The target was an antitoxin Xre/MbcA/ParS-like toxin-binding domain-containing protein from Halomonas, with this sequence: MAPIEPKQKNLEAIPVPSSTSGKNEQAIELDQKLERLSRIAHISMLTLDVWEDTDAAISWLSRPNQSLNGQIPLVLCETESGKKQVQRVLHALEWGSPP

The starting design was an 88-residue minibinder: SEEEAEQIRRENKILIRILGTLIAMLFDLFDKLGKGELSQKVLKKQLRDAEEVRKKLRAFDPKDKIMKRAFLNAFNDRIDVIEALIAA

Predicted starting complex, target first:
């Protein structure tokens, strides 16, 4: 029932929210949650771009990955450094780099 | 054991559908947020939809507990964001 294909053609809305530093603790907490959600959205967008099959892209995001030392790509998005590791693997897959 | 393997595959397909739904909801959220198109009506619909999926996810007891927790964390963050936007 739930759609698995977030086929947004407008993929520009993924970066972190405008980084407004530190005016308000409630705004900071909201920004942190938005940043985490934005990382998930951004990696999802990149994965969908690499994989032609939407189900394969979604599965890849949710399964342990050997190139990530057995870590799950979606879980790694909880940090910026983890997201960058996932991006590197996606880039290697798209361009056929050796494992 | 074939039936167990098939049930695990069914559970994983459900988790994949939930992730697809989360991703679609996130794309919609960020698109509307960037355009300033988050009316109270839109926000309340988004909240109801996210809460419904979270309720189903909470009731679901899959073998893959790591993924369930990750998805719940994401839905909790999304719901918190929507609630904050409604309150503003």
């Amino acid at each position: 029932m739930a759609p698995i294909e977030p086929k947004q053609k407008n993929l520009e809305a993924i970066p972190v929210p405008s980084s407004t530093s530190g005016k308000n603790e409630q705004a900071i907490e909201l920004d942190q949650k938005l940043e985490r959600l934005s990382r998930i959205a951004h990696i999802s967008m990149l994965t969908l771009d690499v994989w032609e099959d939407t189900d394969a892209a979604i599965s890849w995001l949710s399964r342990p990955n050997q190139s990530l030392n057995g870590q799950i790509p979606l879980v790694l998005c909880e940090t910026e450094s983890g997201k960058k590791q996932v991006q590197r693997v996606l880039h290697a897959l798209e361009w056929g780099s050796p494992p | 054991s074939e039936e167990e393997a098939e049930q695990i595959r069914r559970e994983n397909k459900i988790l994949i559908r939930i992730l697809g739904t989360l991703i679609a909801m996130l794309f919609d959220l960020f698109d509307k947020l960037g355009k300033g198109e988050l009316s109270q009506k839109v926000l309340k619909k988004q909240l109801r939809d996210a809460e419904e999926v979270r309720k189903k996810l909470r009731a679901f007891d899959p073998k893959d507990k790591i993924m369930k927790r990750a998805f719940l964390n994401a839905f909790n963050d999304r719901i918190d964001v929507i609630e904050a936007l409604i309150a503003a």

The site was mostly helical. Binder helix 1 lay along a largely nonpolar strip of the target that included Leu34, Leu37, Ala41, Ser44, Leu48 and Ile58. Binder helix 3 reached from target Ile72 and Leu74 to the positively charged Lys33 and Arg36. All structures and effects on binding described here were computed, and none was measured in an experiment.

## Mutant 1

Arg17Glu, Asp31Ala and Asp80Leu together ranked far worse than the starting design. Binder positions 17 and 31 made no steady contact with the target before or after. Leu80 still touched target Lys33 but could not form the aspartate's salt bridge. That loss may have contributed, though the charge changes away from the interface could also have mattered.

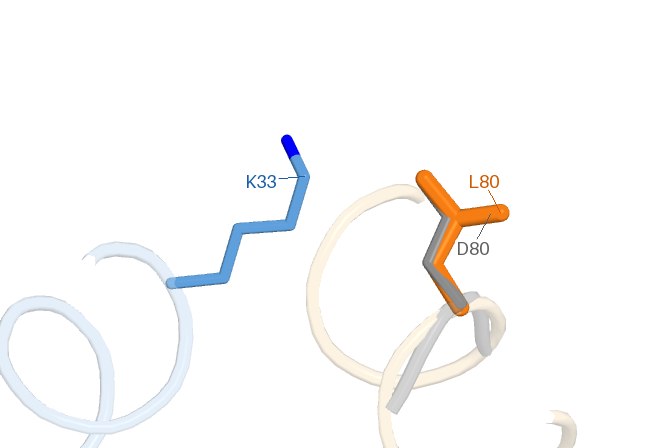
Asp80Leu beside target Lys33, with the old side chain gray, the new one orange and the target blue. Here and below, any dashes link polar atoms that lie close in one sampled model; the discussion ignores those that don't recur across predictions.

## Mutant 2

With Leu19Glu, Ala24Lys and Phe27Asp, predicted affinity fell sharply, and the binder could not be placed reliably. Binder Leu19 had rested on target Ile58, Ser62 and Leu74, and Phe27 on target Ala41, Ser44, Met45 and Leu48, while Ala24 had no regular partner. Burying charge on such surfaces is costly, a plausible explanation that could not be assigned to one substitution.

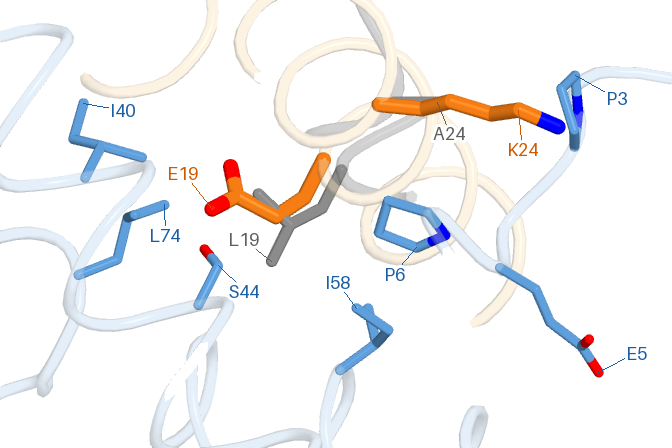
Leu19Glu and Ala24Lys laid onto the earlier pose, near target Ser44, Ile58 and Leu74.

## Mutant 3

The combination of Phe27Gly, Asp31His and Met67Ile ranked much worse. Binder Ile67 kept methionine's contacts with target Ser62 and Ile72, and position 31 stayed off the interface. Glycine left bare the patch that Phe27 had covered, and the binder shifted, making the missing ring the likeliest cause.

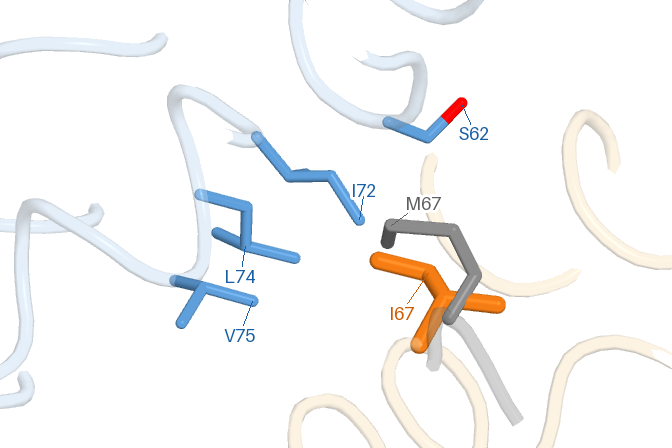
Met67Ile with target Ser62, Ile72, Leu74 and Val75.

## Mutant 4

Gly20Met, Ile23Met and Phe27Asp lowered predicted affinity greatly. Binder Asp27 no longer engaged the target. In a shifted pose, both methionines reached target Leu48, and Met23 added Met45 to its Ser44 contact. Binder Leu19 and Leu26 lost target Leu74 and Ile40, respectively. The new packing apparently could not replace the phenylalanine's.

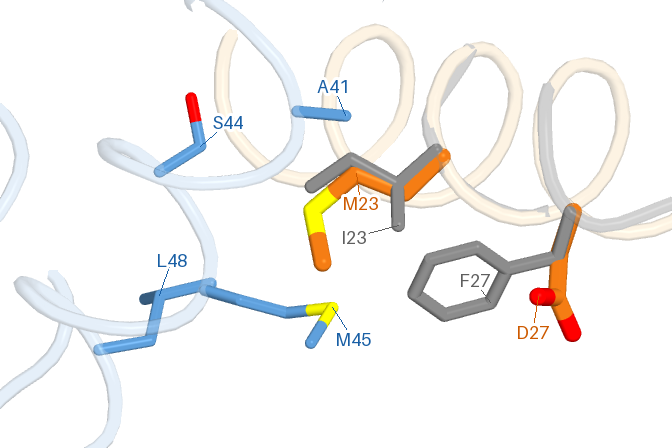
Ile23Met and Phe27Asp near target Ala41, Ser44, Met45 and Leu48, with the old binder laid onto the new pose.

## Mutant 5

Ile23Ser alone ranked far worse and gave no dependable model of the complex. Binder Ile23 had lain against target Ser44, one helical turn from binder Phe27. Serine is smaller and polar, so it probably left a gap in the middle of the binder's nonpolar face.

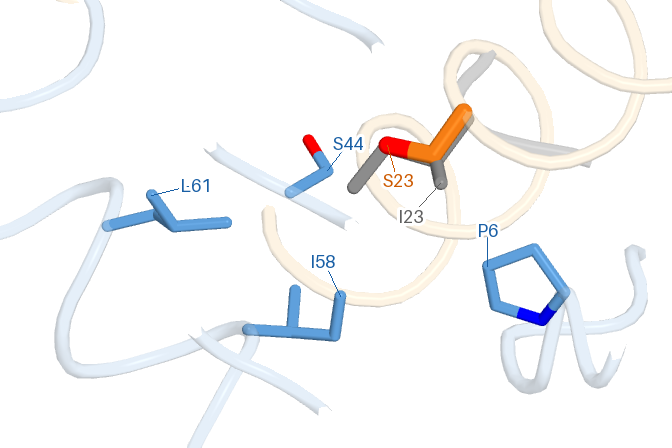
Ile23Ser laid onto the earlier pose, near target Ser44, Ile58 and Leu61.

## Mutant 6

After Phe27Met, Phe30Met and Asp77Trp, predicted affinity fell steeply and the binder's placement became uncertain. Flexible chains replaced both the Phe27 ring and the Phe30 ring, which had covered target Leu34, Leu37, Ser38 and Ala41. Tryptophan removed the charge that paired binder Asp77 with target Lys33 and Arg36. Lost shape, lost charge or both could have been responsible.

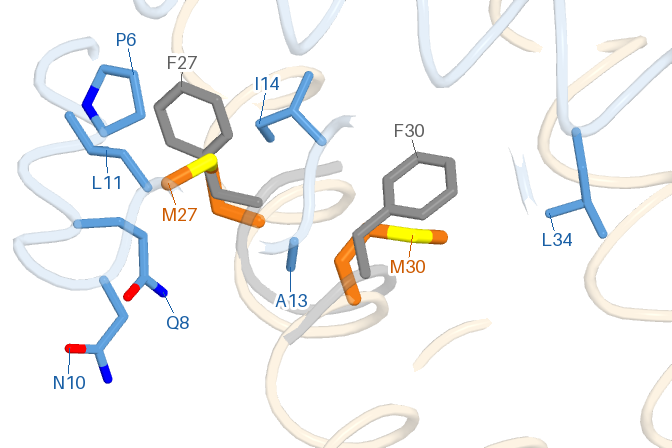
Phe27Met and Phe30Met laid onto the earlier pose, near target Leu11, Ile14 and Leu34.

## Mutant 7

Thr21Met, Phe30Trp and Arg78Trp ranked far below the running best. Binder Trp30 left the patch around target Leu37 for Ala13 and Ile14, while position 78 retained Leu37 and position 21 remained free. The pose shifted, separating binder Leu26 from target Ile40 and binder Phe27 from target Ala41. The bulky tryptophans may have disturbed the seating of helix 1.

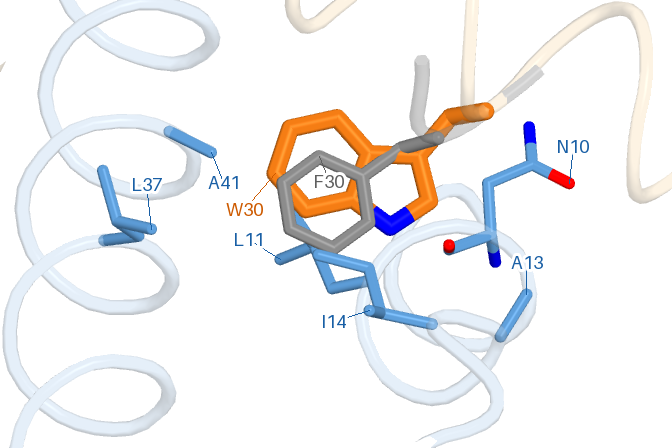
Phe30Trp near target Ala13, Ile14, Leu37 and Ala41, with the old binder laid onto the new pose.

## Mutant 8

The single substitution Asp77Leu caused a large fall in predicted affinity. Leucine touched target Lys33, Arg36 and Leu37, but the aspartate's salt bridges were gone. The binder moved, and its Arg78 and Val81 lost target Leu37 and Leu30, respectively. Nonpolar contact seemed a poor substitute for charge pairing here.

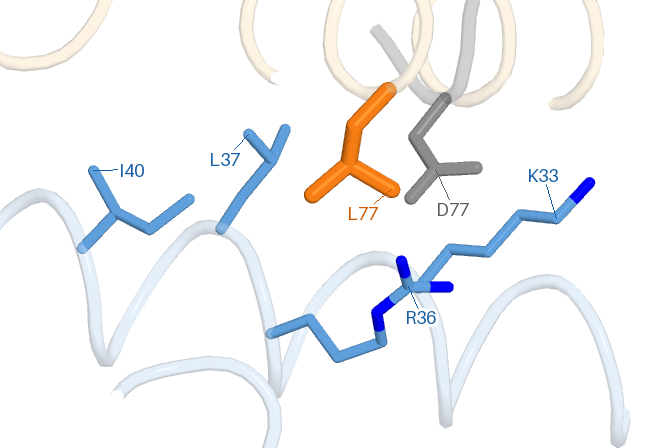
Asp77Leu with target Lys33, Arg36, Leu37 and Ile40.

## Mutant 9

Leu29Phe ranked far better and became the running best. Binder Leu29 had made no lasting contact, whereas the larger ring reached target Leu34, plausibly extending the nonpolar interface. Binder Asp77 lost its salt bridge to target Lys33 but kept the one to Arg36.

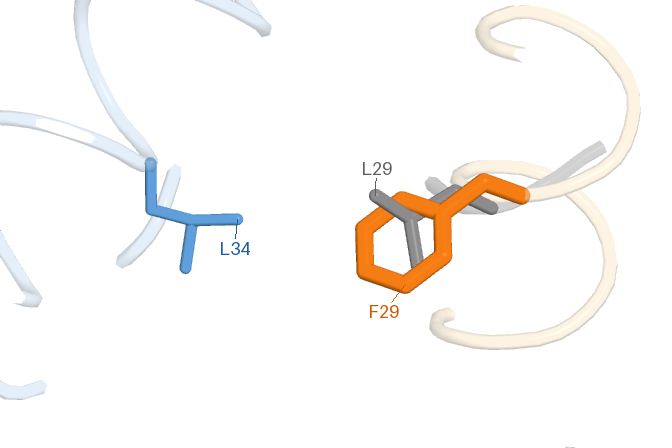
Leu29Phe beside target Leu34.

## Mutant 10

Adding Leu19Asp, Thr21Tyr and Asn73Met left predicted affinity about level, and none was kept. Binder Asp19 held target Ile58 but lost Leu74, and Tyr21 stayed clear of the target. Binder Met73 settled against target Glu78, which asparagine had only grazed, and binder Arg69 formed a salt bridge to the same glutamate. Gains and losses may have cancelled.

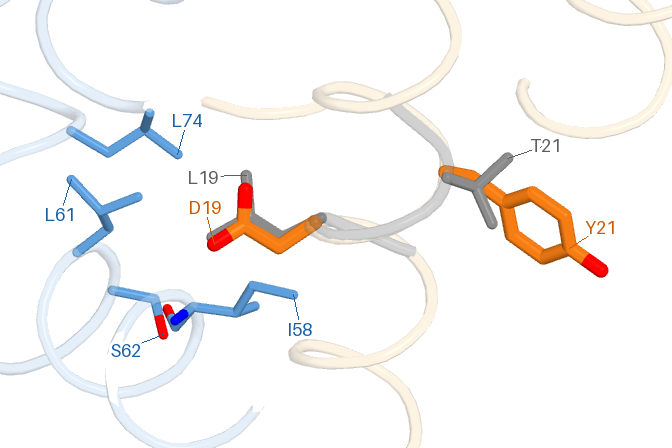
Leu19Asp and Thr21Tyr with target Ile58, Leu61, Ser62 and Leu74.

## Mutant 11

Phe29Val, Met67Tyr and Asp77Trp ranked much worse, with no trustworthy pose. They removed the ring on target Leu34, enlarged the side chain by target Ser62 and Ile72, and erased the charge facing target Arg36. The last change echoed Asp77Leu, although its share was not isolated.

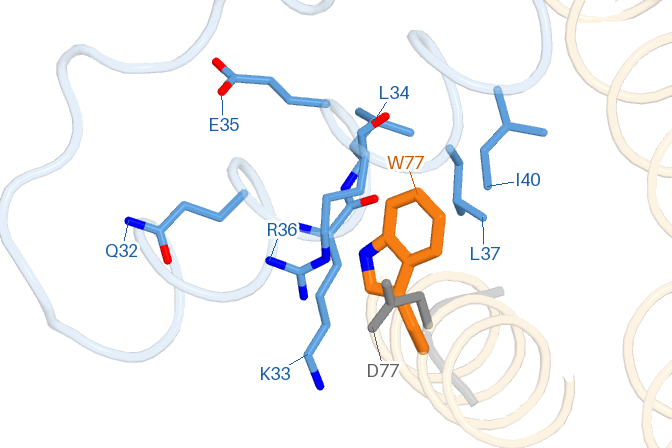
Asp77Trp laid onto the earlier pose, near target Lys33, Arg36 and Leu37.

## Mutant 12

With Ile16Glu, Gly20Gln and Phe71Leu, predicted affinity rose, and all three joined Phe29 in the running best. Binder Gln20 rested on target Ile58, which glycine had scarcely reached. Glu16 kept target Ile58 and added Ser59, while Leu71 preserved the contact with target Leu74. Binder Ile66 and Met67 also gained target Ile72 and Leu74, respectively. Closer packing at this end probably helped, but the credit belonged to the group.

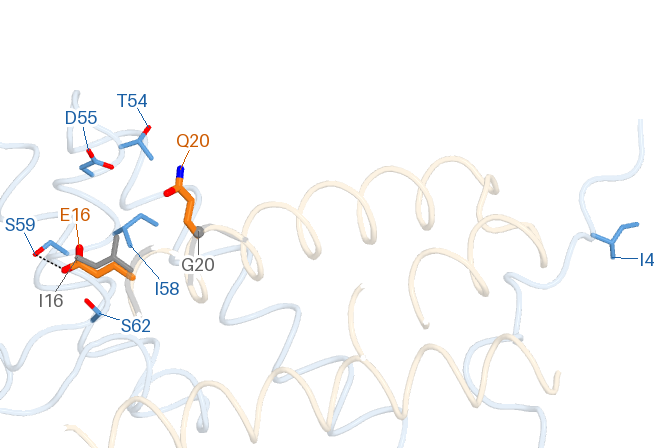
Ile16Glu and Gly20Gln near target Thr54, Asp55, Ile58 and Ser59.

## Mutant 13

Glu11Asp, Gln20Glu and Arg78Leu ranked about the same and were not carried forward. Binder Glu20 added target Thr54 to its Ile58 contact but brought a like charge near Asp55, perhaps offsetting any benefit. Leu78 retained target Leu37, and position 11 remained outside the interface. Binder Phe29 slipped off target Leu34, while binder Asp77 regained its bridge to target Lys33.

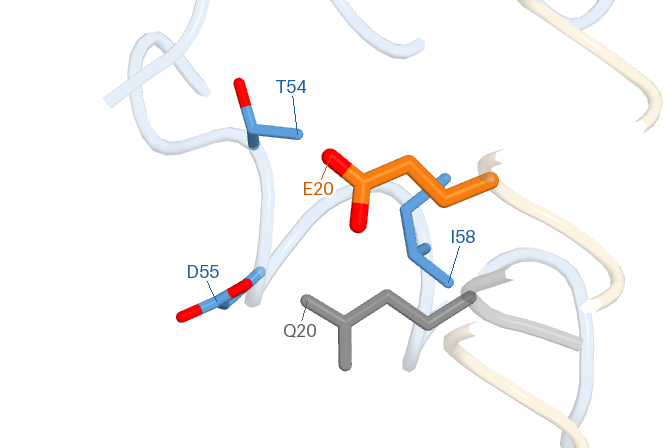
Gln20Glu with target Thr54, Asp55 and Ile58.

## Mutant 14

Leu26Tyr, Phe30Val and Asp80Trp made little difference to predicted affinity, so the running best stood. In a shifted pose, binder Val30 lost the ring's contacts, but Tyr26 covered target Leu37, Ser38 and Ala41 and hydrogen-bonded to Ser38, possibly compensating. Binder Trp80 exchanged a salt bridge for packing against target Glu29, Leu30 and Lys33, suggesting that an acid at 80 was dispensable in this setting.

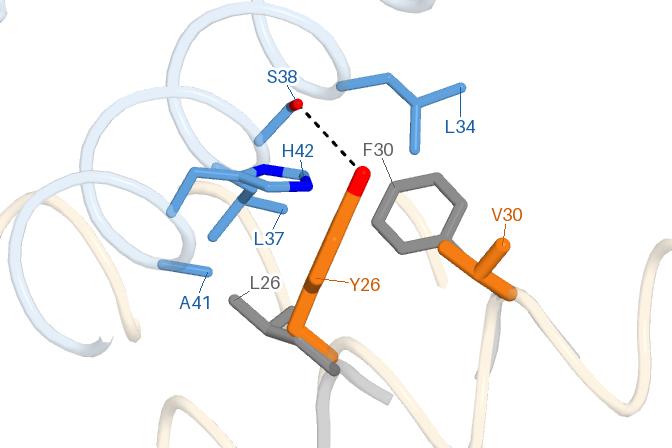
Leu26Tyr and Phe30Val near target Leu34, Leu37, Ser38 and Ala41, with the old binder laid onto the new pose.

## Mutant 15

Phe29Ser, Phe30Val and Arg78Phe ranked roughly level with the running best and were left out. Binder positions 29 and 30 both lost touch with the target, while Phe78 stayed on target Leu37. Binder Gln20 gained target Thr54, and binder Asp77 paired with target Lys33 again. These contacts did not readily explain why losing both rings was tolerated.

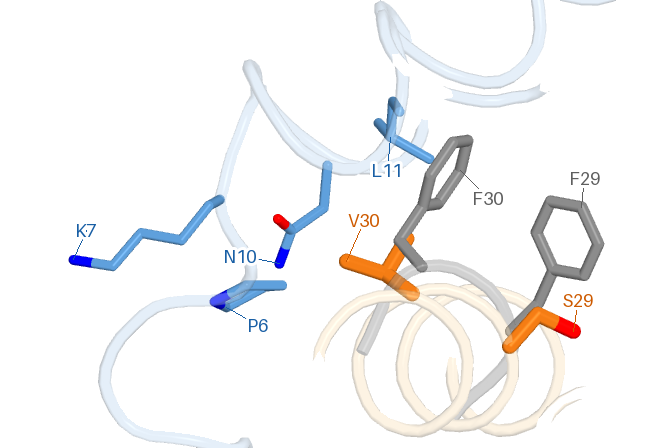
Phe29Ser and Phe30Val near target Pro6, Lys7, Asn10 and Leu11, with the old binder laid onto the new pose.

## Mutant 16

With Asn12Glu, Gln46Met and Arg78Leu, predicted affinity held steady, and none was adopted. Binder position 12 still only brushed target Arg63, position 46 made no steady contact, and Leu78 kept target Leu37. New salt bridges from binder Glu16 to target Arg63 and binder Asp77 to target Lys33 brought no net gain, perhaps because water competes well for exposed charges.

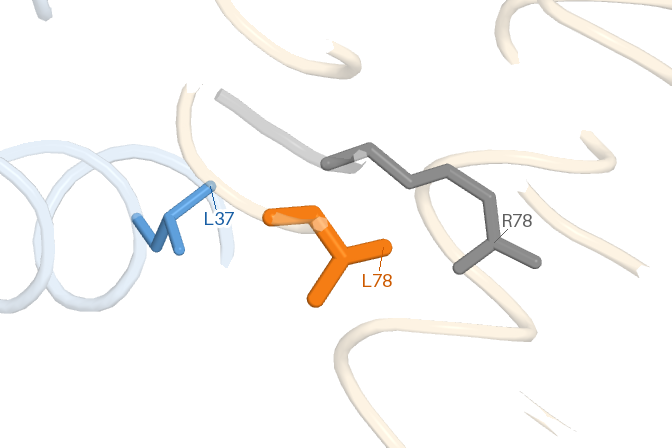
Arg78Leu beside target Leu37.

## The final design

Mutant 12 was the best overall. It carried Ile16Glu, Gly20Gln, Leu29Phe and Phe71Leu, had a confidently modelled interface and ranked far better than the start.

Its sequence was: SEEEAEQIRRENKILERILQTLIAMLFDFFDKLGKGELSQKVLKKQLRDAEEVRKKLRAFDPKDKIMKRALLNAFNDRIDVIEALIAA

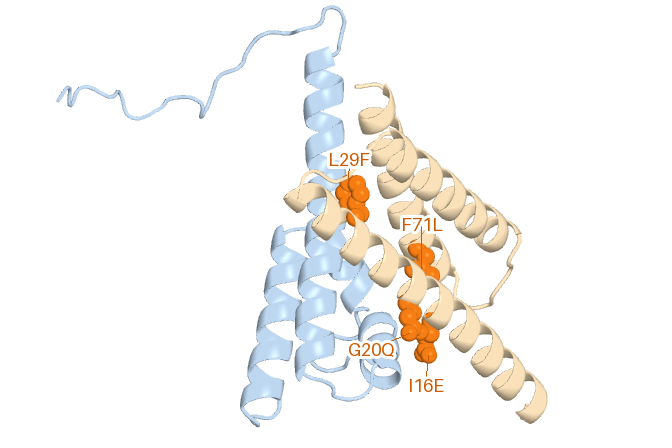
The final complex, with the target pale blue, the binder pale orange and the side chains that differ from the start as orange spheres.

The predictions favored a binder with a nonpolar centre on helix 1: Ile23 against target Ser44, and Phe27 over target Ala41, Met45 and Leu48. On helix 3 they favored the acidic Asp77 facing target Arg36. Single substitutions supported positions 23 and 77, while the case for Phe27 rested on combinations.

Around that centre, predicted affinity benefited from an aromatic residue at 29 near target Leu34, and from Glu16, Gln20 and Leu71 as a set around target Ile58 and Leu74. Binder positions 19, 26, 29, 30, 78 and 80 accepted quite different side chains in some combinations, so their needs appeared to depend on their neighbours. The predictions argued against a small polar residue at 23, losing the ring at 27, a nonpolar replacement for the acid at 77 and, less certainly, paired tryptophans at 30 and 78.